User: The target is a restriction endonuclease from Rhodobacterales: MSKYETPLTEHFWQVCCNGAYIPEYRLVRKSNGIAERRADAVILPNEQHRRATRVDYPDLTGRDVVVVQTKANRLGMSVMGQALFSAQLIHRHGASSVRSIILVTAGDAVLEQLLLPFPDIEVWIADPSRTTPPRRQIATG

The starting minibinder is: MKKSLEEAIKEVSEADEEFEDFEKEFEALDPENGKFDPEKAAKSLKKFLEIMEKYVEVVIEEQKKS

Backbone model:
Amino acid sequence: MSKYETPLTEHFWQVCCNGAYIPEYRLVRKSNGIAERRADAVILPNEQHRRATRVDYPDLTGRDVVVVQTKANRLGMSVMGQALFSAQLIHRHGASSVRSIILVTAGDAVLEQLLLPFPDIEVWIADPSRTTPPRRQIATG
Amino acid sequence: MKKSLEEAIKEVSEADEEFEDFEKEFEALDPENGKFDPEKAAKSLKKFLEIMEKYVEVVIEEQKKS
Repeated sequence: MSKYETPLTEHFWQVCCNGAYIPEYRLVRKSNGIAERRADAVILPNEQHRRATRVDYPDLTGRDVVVVQTKANRLGMSVMGQALFSAQLIHRHGASSVRSIILVTAGDAVLEQLLLPFPDIEVWIADPSRTTPPRRQIATG
Repeated sequence: MKKSLEEAIKEVSEADEEFEDFEKEFEALDPENGKFDPEKAAKSLKKFLEIMEKYVEVVIEEQKKS
């Protein structure tokens, strides 16, 4: 995460989604011919509210998981792809439930319509100044 | 059973490269990088889902073996 995205993600964690906060969560380990891939954050809502590490929670099996991808800009295809990928990976690792959060500073009506088939994906609009809480966008079909 | 180790590594690497190339396509479609095209966005999303399914089948399942 960039220095512009970290504060927005942490604000979401503090005001919208409490629990154990794990920044830069590794989804795919590096190996022969495979690049490492990370989510901007994982939040475990049924755990103690604190900053944690992947070492504290190496396995997501059976957990309720919130995964966050943050872009300090308008909703775009790249952050949407990251959210779809993150949700699939976390389901494949055996999580009991997944909420995949796209945290952006502005929505896009056309792109939000493309996300309607994916109920695990939520678009949230962050205030760049963090003076008001992030708000969930509700797309109309 | 008949797939060599060399063939398995090549398959995994090709799937990873294809996924990375498509991530770059998505980045190019971001509003800050050019004119947004809703028809292109919809087509690219459909193709991304196919590439993501292949990535999970090939790459993630291979990593579970080690």

Advisor: All structures and mutation effects here are computed predictions, not measurements.

User: Does the E20P, F26E, E32G, S66T mutant gain or lose affinity compared with the start?

Advisor: It loses much of its predicted affinity. In the binder's first helix, Phe26 rests against target Met77, Ser78 and Gly81. Glu26 hydrogen-bonds to the backbone there but gives up the ring, while Gly32 drops a salt bridge to target Lys71. Proline may also distort the helix. The start remains the best design so far.

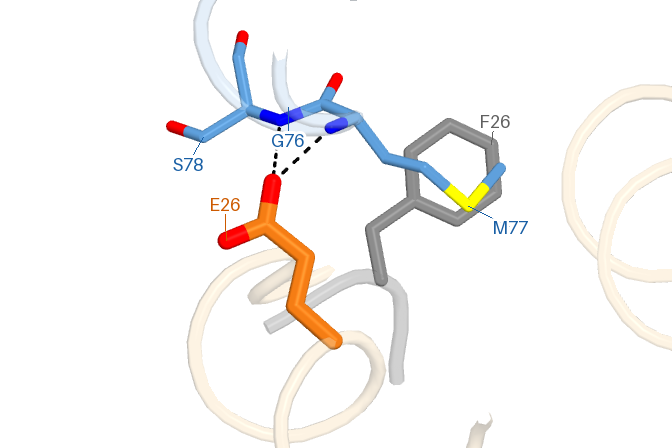
F26E beside target Gly76, Met77 and Ser78, with the old binder laid onto the new pose (old side chain gray, new orange, target blue). In every panel, a dashed line is a polar contact in that particular model; the discussion ignores those that don't recur across predictions.

User: I only have budget for mutants that improve binding. Does D16Y, E32F, L45V, Q63Y qualify?

Advisor: It doesn't; predicted binding falls sharply. Originally, binder Asp16 bonds to target Arg37 and the Ala35 backbone, and binder Gln63 to target Arg29 and Ser31. Tyrosine may be too bulky to replace Asp16, but the mutant cannot be placed reliably, so its contacts are unknown.

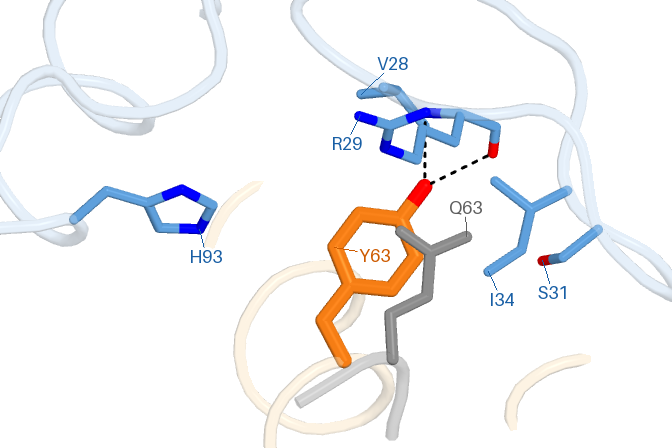
Q63Y with target Arg29, Ser31, Ile34 and His93.

User: Is D30H, V59I, Q63R, S66N worse at binding than the best design so far?

Advisor: Yes, it is predicted to be far worse. Asp30, in the binder's loop, hydrogen-bonds to the backbone of target Met77 and Ser78, a job that suits a small carboxylate. His30 lies against target Arg74 instead, which may be costly. Binder Arg63 also leaves target Arg29 for His93.

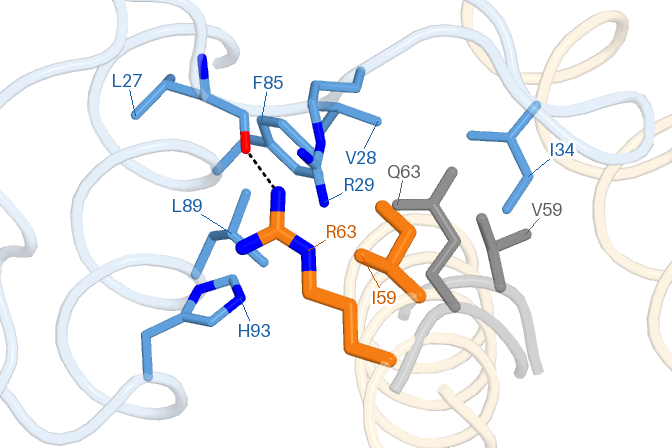
Q63R and V59I with target Val28, Arg29, Ile34, Phe85 and His93.

User: Up, down, or flat: binding after F19I, E20N, L29D?

Advisor: Down, in the prediction. Binder Ile19 still meets target Arg37 and Phe85, and binder Asn20 adds a hydrogen bond to that arginine, but Asp29 loses leucine's contact with target Met77. Reduced hydrophobic cover plausibly outweighs the new bond.

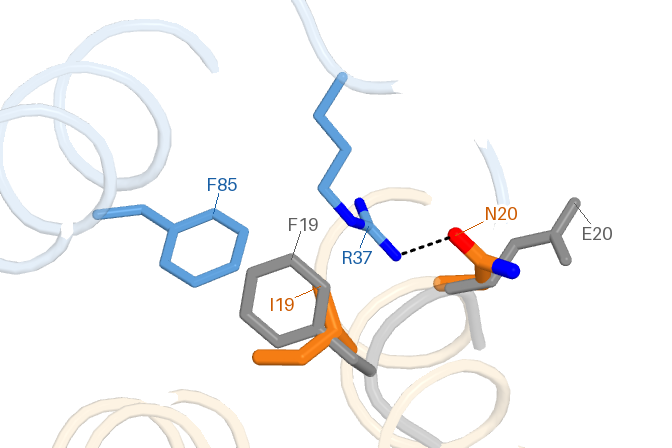
F19I and E20N with target Arg37 and Phe85.

User: Does F26W, E27L, L29F, E61R gain or lose affinity?

Advisor: It loses predicted affinity heavily. Binder Trp26 and Leu27 touch target Ser78, but Phe29 no longer contacts target Met77. In the binder's second helix, the charge reversal at 61 removes a salt bridge to target Arg92. Either loss could contribute.

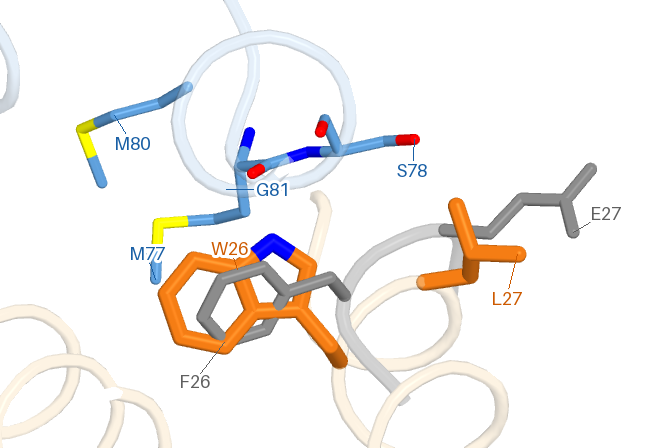
F26W and E27L with target Met77, Ser78, Met80 and Gly81.

User: Does S13K, E32K, V56A qualify for my budget?

Advisor: It doesn't; expected binding drops steeply. Binder Lys32 cannot pair with target Lys71 as glutamate does. Shrinking binder Val56 keeps its contact with target Arg92 but loses Gln88, probably leaving that helix poorly covered.

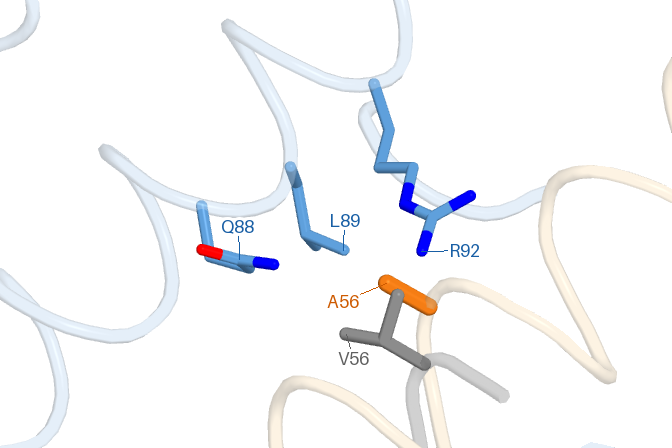
V56A with target Gln88, Leu89 and Arg92.

User: Is A41M, A42W, I60W, K64W a worse binder?

Advisor: Yes, much worse as modelled. Binder Met41 and Trp42 reach target Leu114, and the other tryptophans meet target Arg92 and His93. However, binder position 41 leaves target Met77, and binder Phe36 leaves target Leu111. The extra bulk may disturb the fit.

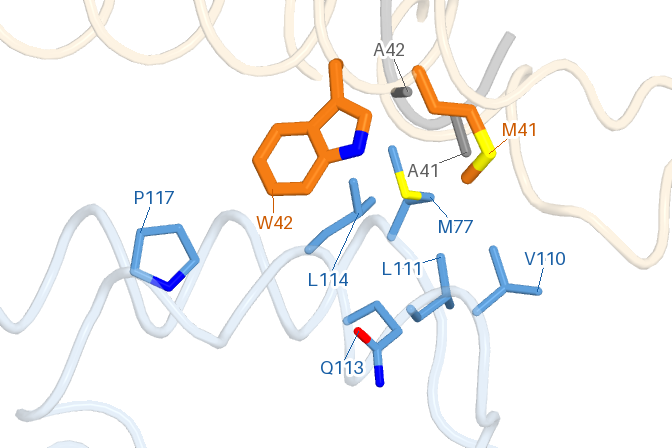
A41M and A42W with target Met77, Val110, Leu114 and Pro117.

User: Up, down, or flat after E23Q, P38M, K64R?

Advisor: Far down, by prediction. Neutral Gln23 forfeits the binder's salt bridge from that position to target Arg37, a plausible cost. Binder position 38 shifts from target Val110 to Gln113 and Leu114, while binder Arg64 keeps a positive charge near target Arg92.

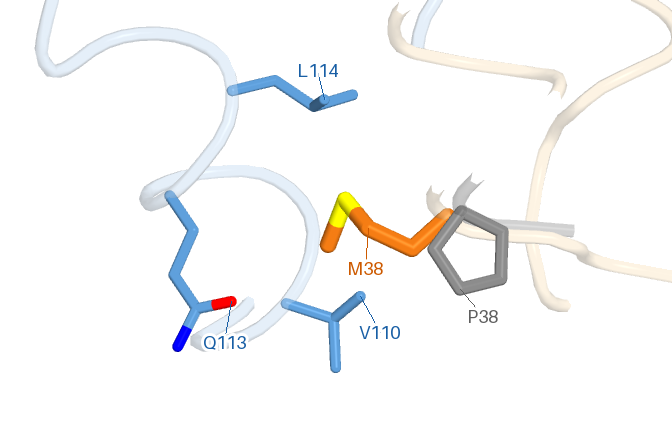
P38M with target Val110, Gln113 and Leu114, the old binder laid onto the new pose.

User: Explain whether F19E, P38L, Q63V gains or loses affinity.

Advisor: It loses a great deal of predicted affinity. Binder Phe19 normally lies against target Arg37 and Phe85, and burying a charge beside that target ring may be unfavorable. No dependable bound structure emerges to check this.

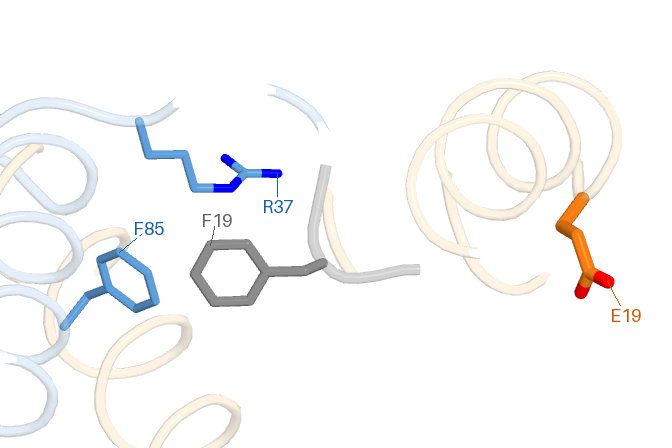
F19E with target Arg37 and Phe85, the mutant laid onto the earlier pose.

User: Does A41I, Q63E, K64A qualify as an improvement?

Advisor: It doesn't; predicted binding is about flat. Binder Ile41 keeps target Met77 and adds Leu114, and binder Ala64 removes a like charge near target Arg92. Binder Glu63 trades bonds to target Arg29 and Ser31 for one to His93. Gains and losses may cancel, and the start is retained.

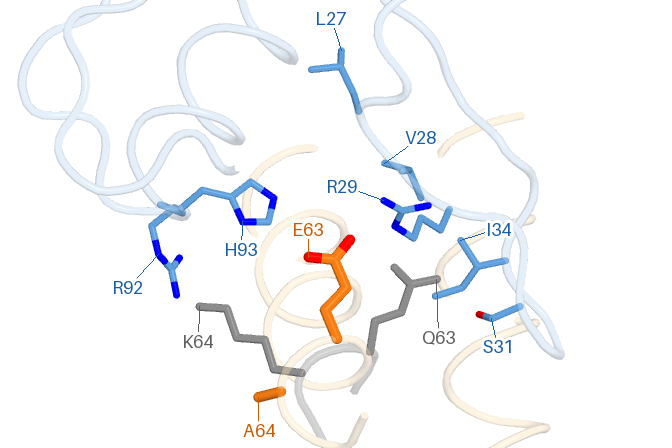
Q63E and K64A with target Arg29, Ser31, Arg92 and His93.

User: Is F26M, P38S, M52V worse than the best design so far?

Advisor: No, it is predicted to be roughly equivalent, though it is not kept. Binder Ser38 only grazes target Val110, but binder Met26 still covers target Met77, and binder Val52 holds target Phe85 and Gln88. Positions 26 and 52 apparently tolerate some smaller hydrophobic side chains.

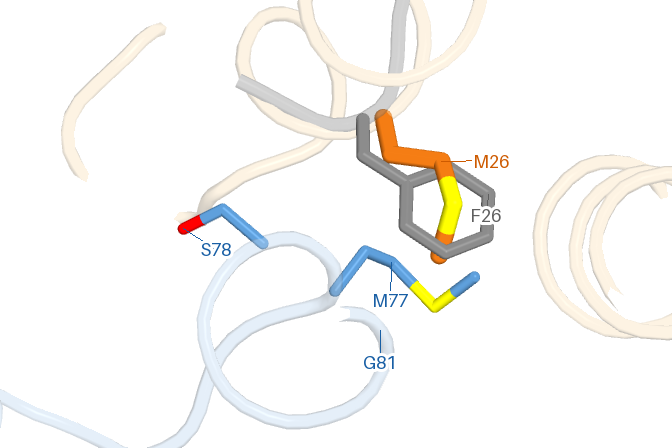
F26M with target Met77, Ser78 and Gly81.

User: Up, down, or flat after L29Y, F36Y, F48Y, Y55I?

Advisor: Sharply down, as computed. Binder Tyr29 loses target Met77, and binder Tyr48 bonds to the target's Gly81 backbone but leaves Leu84. Binder Ile55 keeps target Phe85 without reaching Arg37. Poorer packing at several sites is a likely cause.

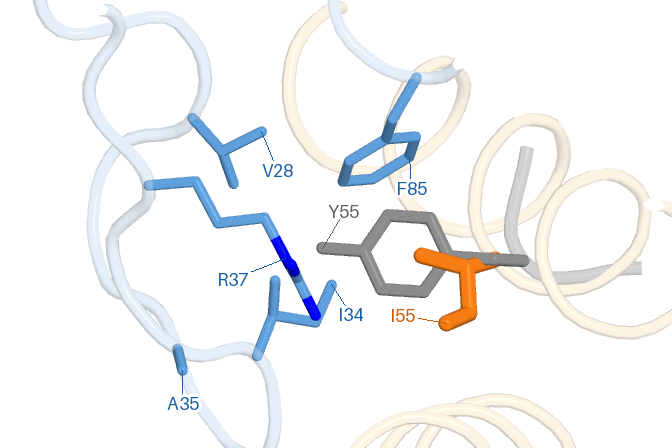
Y55I with target Ile34, Arg37 and Phe85.

User: Does V58A, E62Y, Q63E gain or lose affinity?

Advisor: It gains predicted affinity. Binder Glu62 has no lasting target contact, whereas Tyr62 hydrogen-bonds to Ser31 and lies against Ile34 in a target loop. Binder Glu63 again switches to target His93, and Ala58 stays off the interface. Since Q63E also appears in a flat mutant, Tyr62 is the likelier contributor, though it is not isolated. All three mutations carry forward.

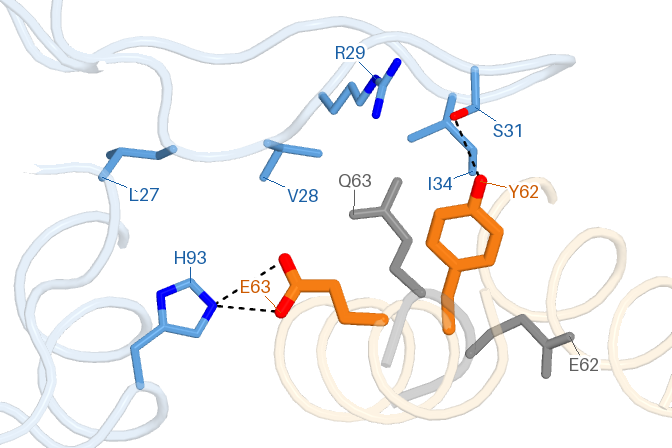
Q63E and E62Y with target Arg29, Ser31, Ile34 and His93.

User: Does adding V12I, E27L, Y55H, Y62F earn a place in my budget?

Advisor: It doesn't; modelled binding falls a long way. Binder Ile12 keeps target Ile34, but His55 loses target Arg37, and Phe62 lacks the hydroxyl that bonds to target Ser31. The smaller, more polar ring at 55 and the missing bond may both matter.

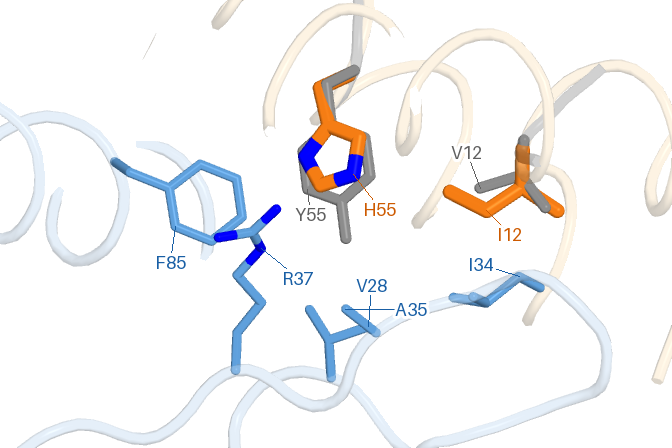
Y55H and V12I with target Ile34, Arg37 and Phe85.

User: Is S4T, A41I, Y55F, V56I worse than the best design so far?

Advisor: No, it is predicted to be better. Binder Phe55 gives up tyrosine's hydrogen bond but still touches target Arg37 and Phe85, adding Ile34. Binder Ile56 brings more bulk to valine's site at target Phe85, Gln88, Leu89 and Arg92, and binder Ile41 adds target Leu114. Thr4 makes no steady contact. Fuller hydrophobic packing probably helps, and all four mutations carry forward.

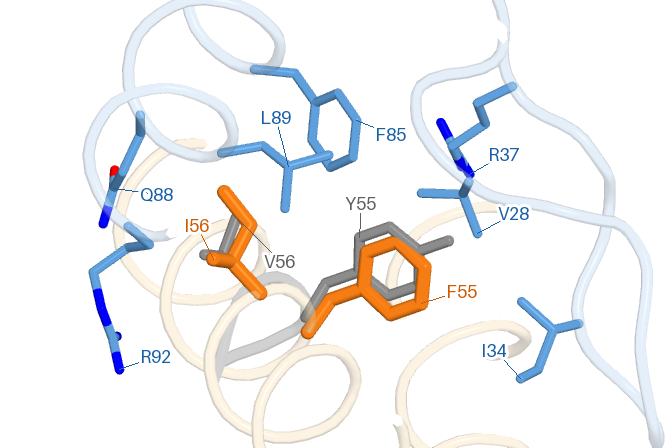
V56I and Y55F with target Ile34, Arg37, Phe85, Gln88, Leu89 and Arg92.

User: Up, down, or flat after F36L, M52T, I56A, I60Q?

Advisor: Far down, in the prediction. Binder Phe36 spans target Met77, Asp108, Val110 and Leu111, of which Leu36 keeps only Val110. Binder Thr52 loses target Leu84, and Ala56 retains only target Arg92. A hydrogen bond from binder Gln60 to that arginine seems poor compensation for the lost packing.

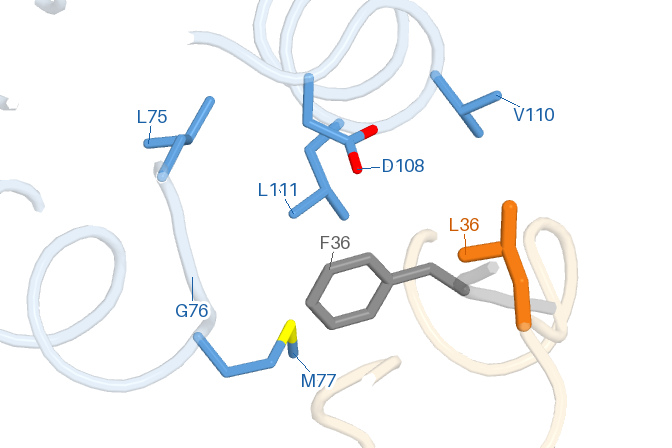
F36L with target Met77, Asp108, Val110 and Leu111.

User: Does I9L, D16E, L29I gain or lose affinity?

Advisor: It suffers a large predicted loss, with no trustworthy placement on the target. Binder Asp16's bond to the target's Ala35 backbone may need a short side chain, and binder Leu29's fit against target Met77 may depend on shape, but there are no new contacts to confirm either.

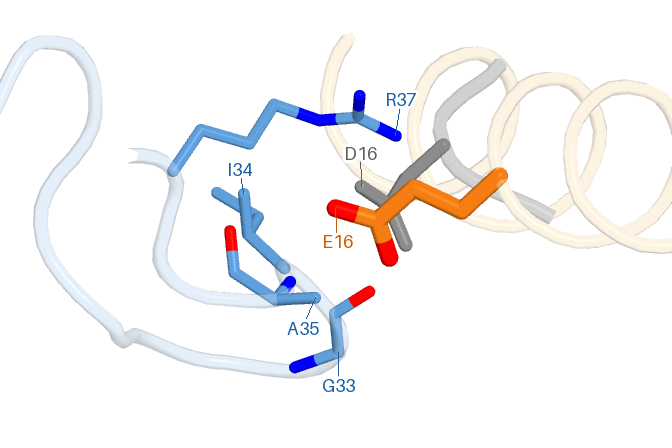
D16E with target Gly33, Ile34, Ala35 and Arg37, the mutant laid onto the earlier pose.

User: Does D16Q, F26L, I56M qualify as an improvement?

Advisor: It doesn't; expected binding drops greatly, and the bound arrangement is uncertain. Binder Phe26 and Ile56 normally cover the target around Met77 and Phe85, so either change could hurt. Still, every mutant replacing binder Asp16 lacks a reliable pose, suggesting that it is an anchor.

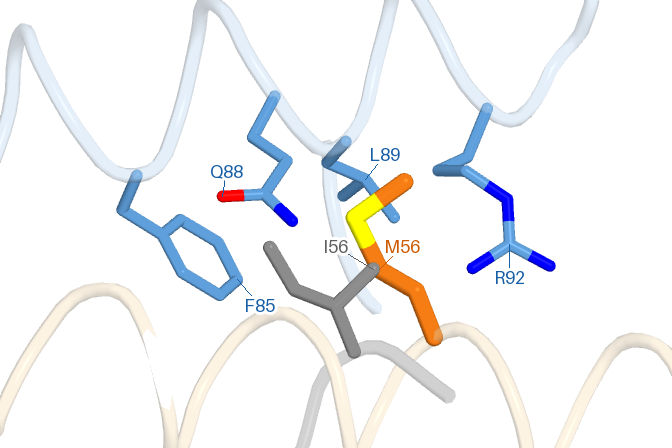
I56M with target Phe85, Gln88, Leu89 and Arg92, the mutant laid onto the earlier pose.

User: Is E23D, M52W, E57D worse at binding?

Advisor: Yes, far worse by prediction, and the binder sits differently. Its shortened acids lose their salt bridges to target Arg37 and Arg92, with Asp23 moving to target Met77 and Ser78. Binder Trp52 leaves target Phe85 and Gln88 for Met80 and Phe118, perhaps because it is too large for the original site.

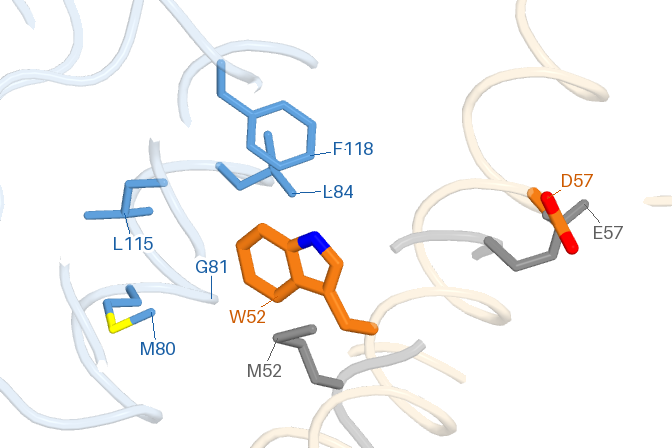
M52W and E57D with target Met80, Leu84 and Phe118, the old binder laid onto the new pose.

User: Which design is best overall?

Advisor: The predictions favor the one carrying S4T, A41I, Y55F, V56I, V58A, E62Y and Q63E: MKKTLEEAIKEVSEADEEFEDFEKEFEALDPENGKFDPEKIAKSLKKFLEIMEKFIEAVIEYEKKS

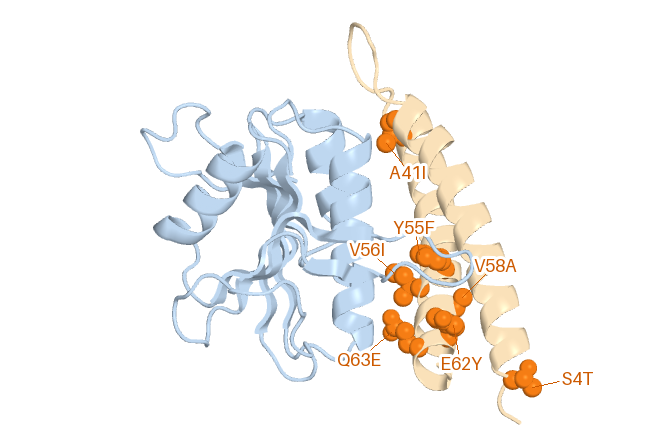
The final complex, target pale blue and binder pale orange, with side chains that differ from the start as orange spheres.

User: What does this target want from a binder?

Advisor: The mutations come in groups, so individual preferences are inferences. The predictions favor well-fitted hydrophobic cover: binder Phe26, Leu29, Phe36 and Ile41 around target Met77, and binder Phe19, Phe48, Met52, Phe55 and Ile56 along the target helix bearing Leu84 and Phe85.

Around that core, they favor polar groups with suitable reach. On the binder, that means short Asp16 and Asp30 to meet the target backbone, longer Glu23 and Glu57 for target Arg37 and Arg92, and Tyr62 for target Ser31 and Ile34.

They disfavor mutants that replace binder Asp16 or Leu29, shrink position 56 to alanine, put charges into the hydrophobic face, or crowd the second helix with tryptophan.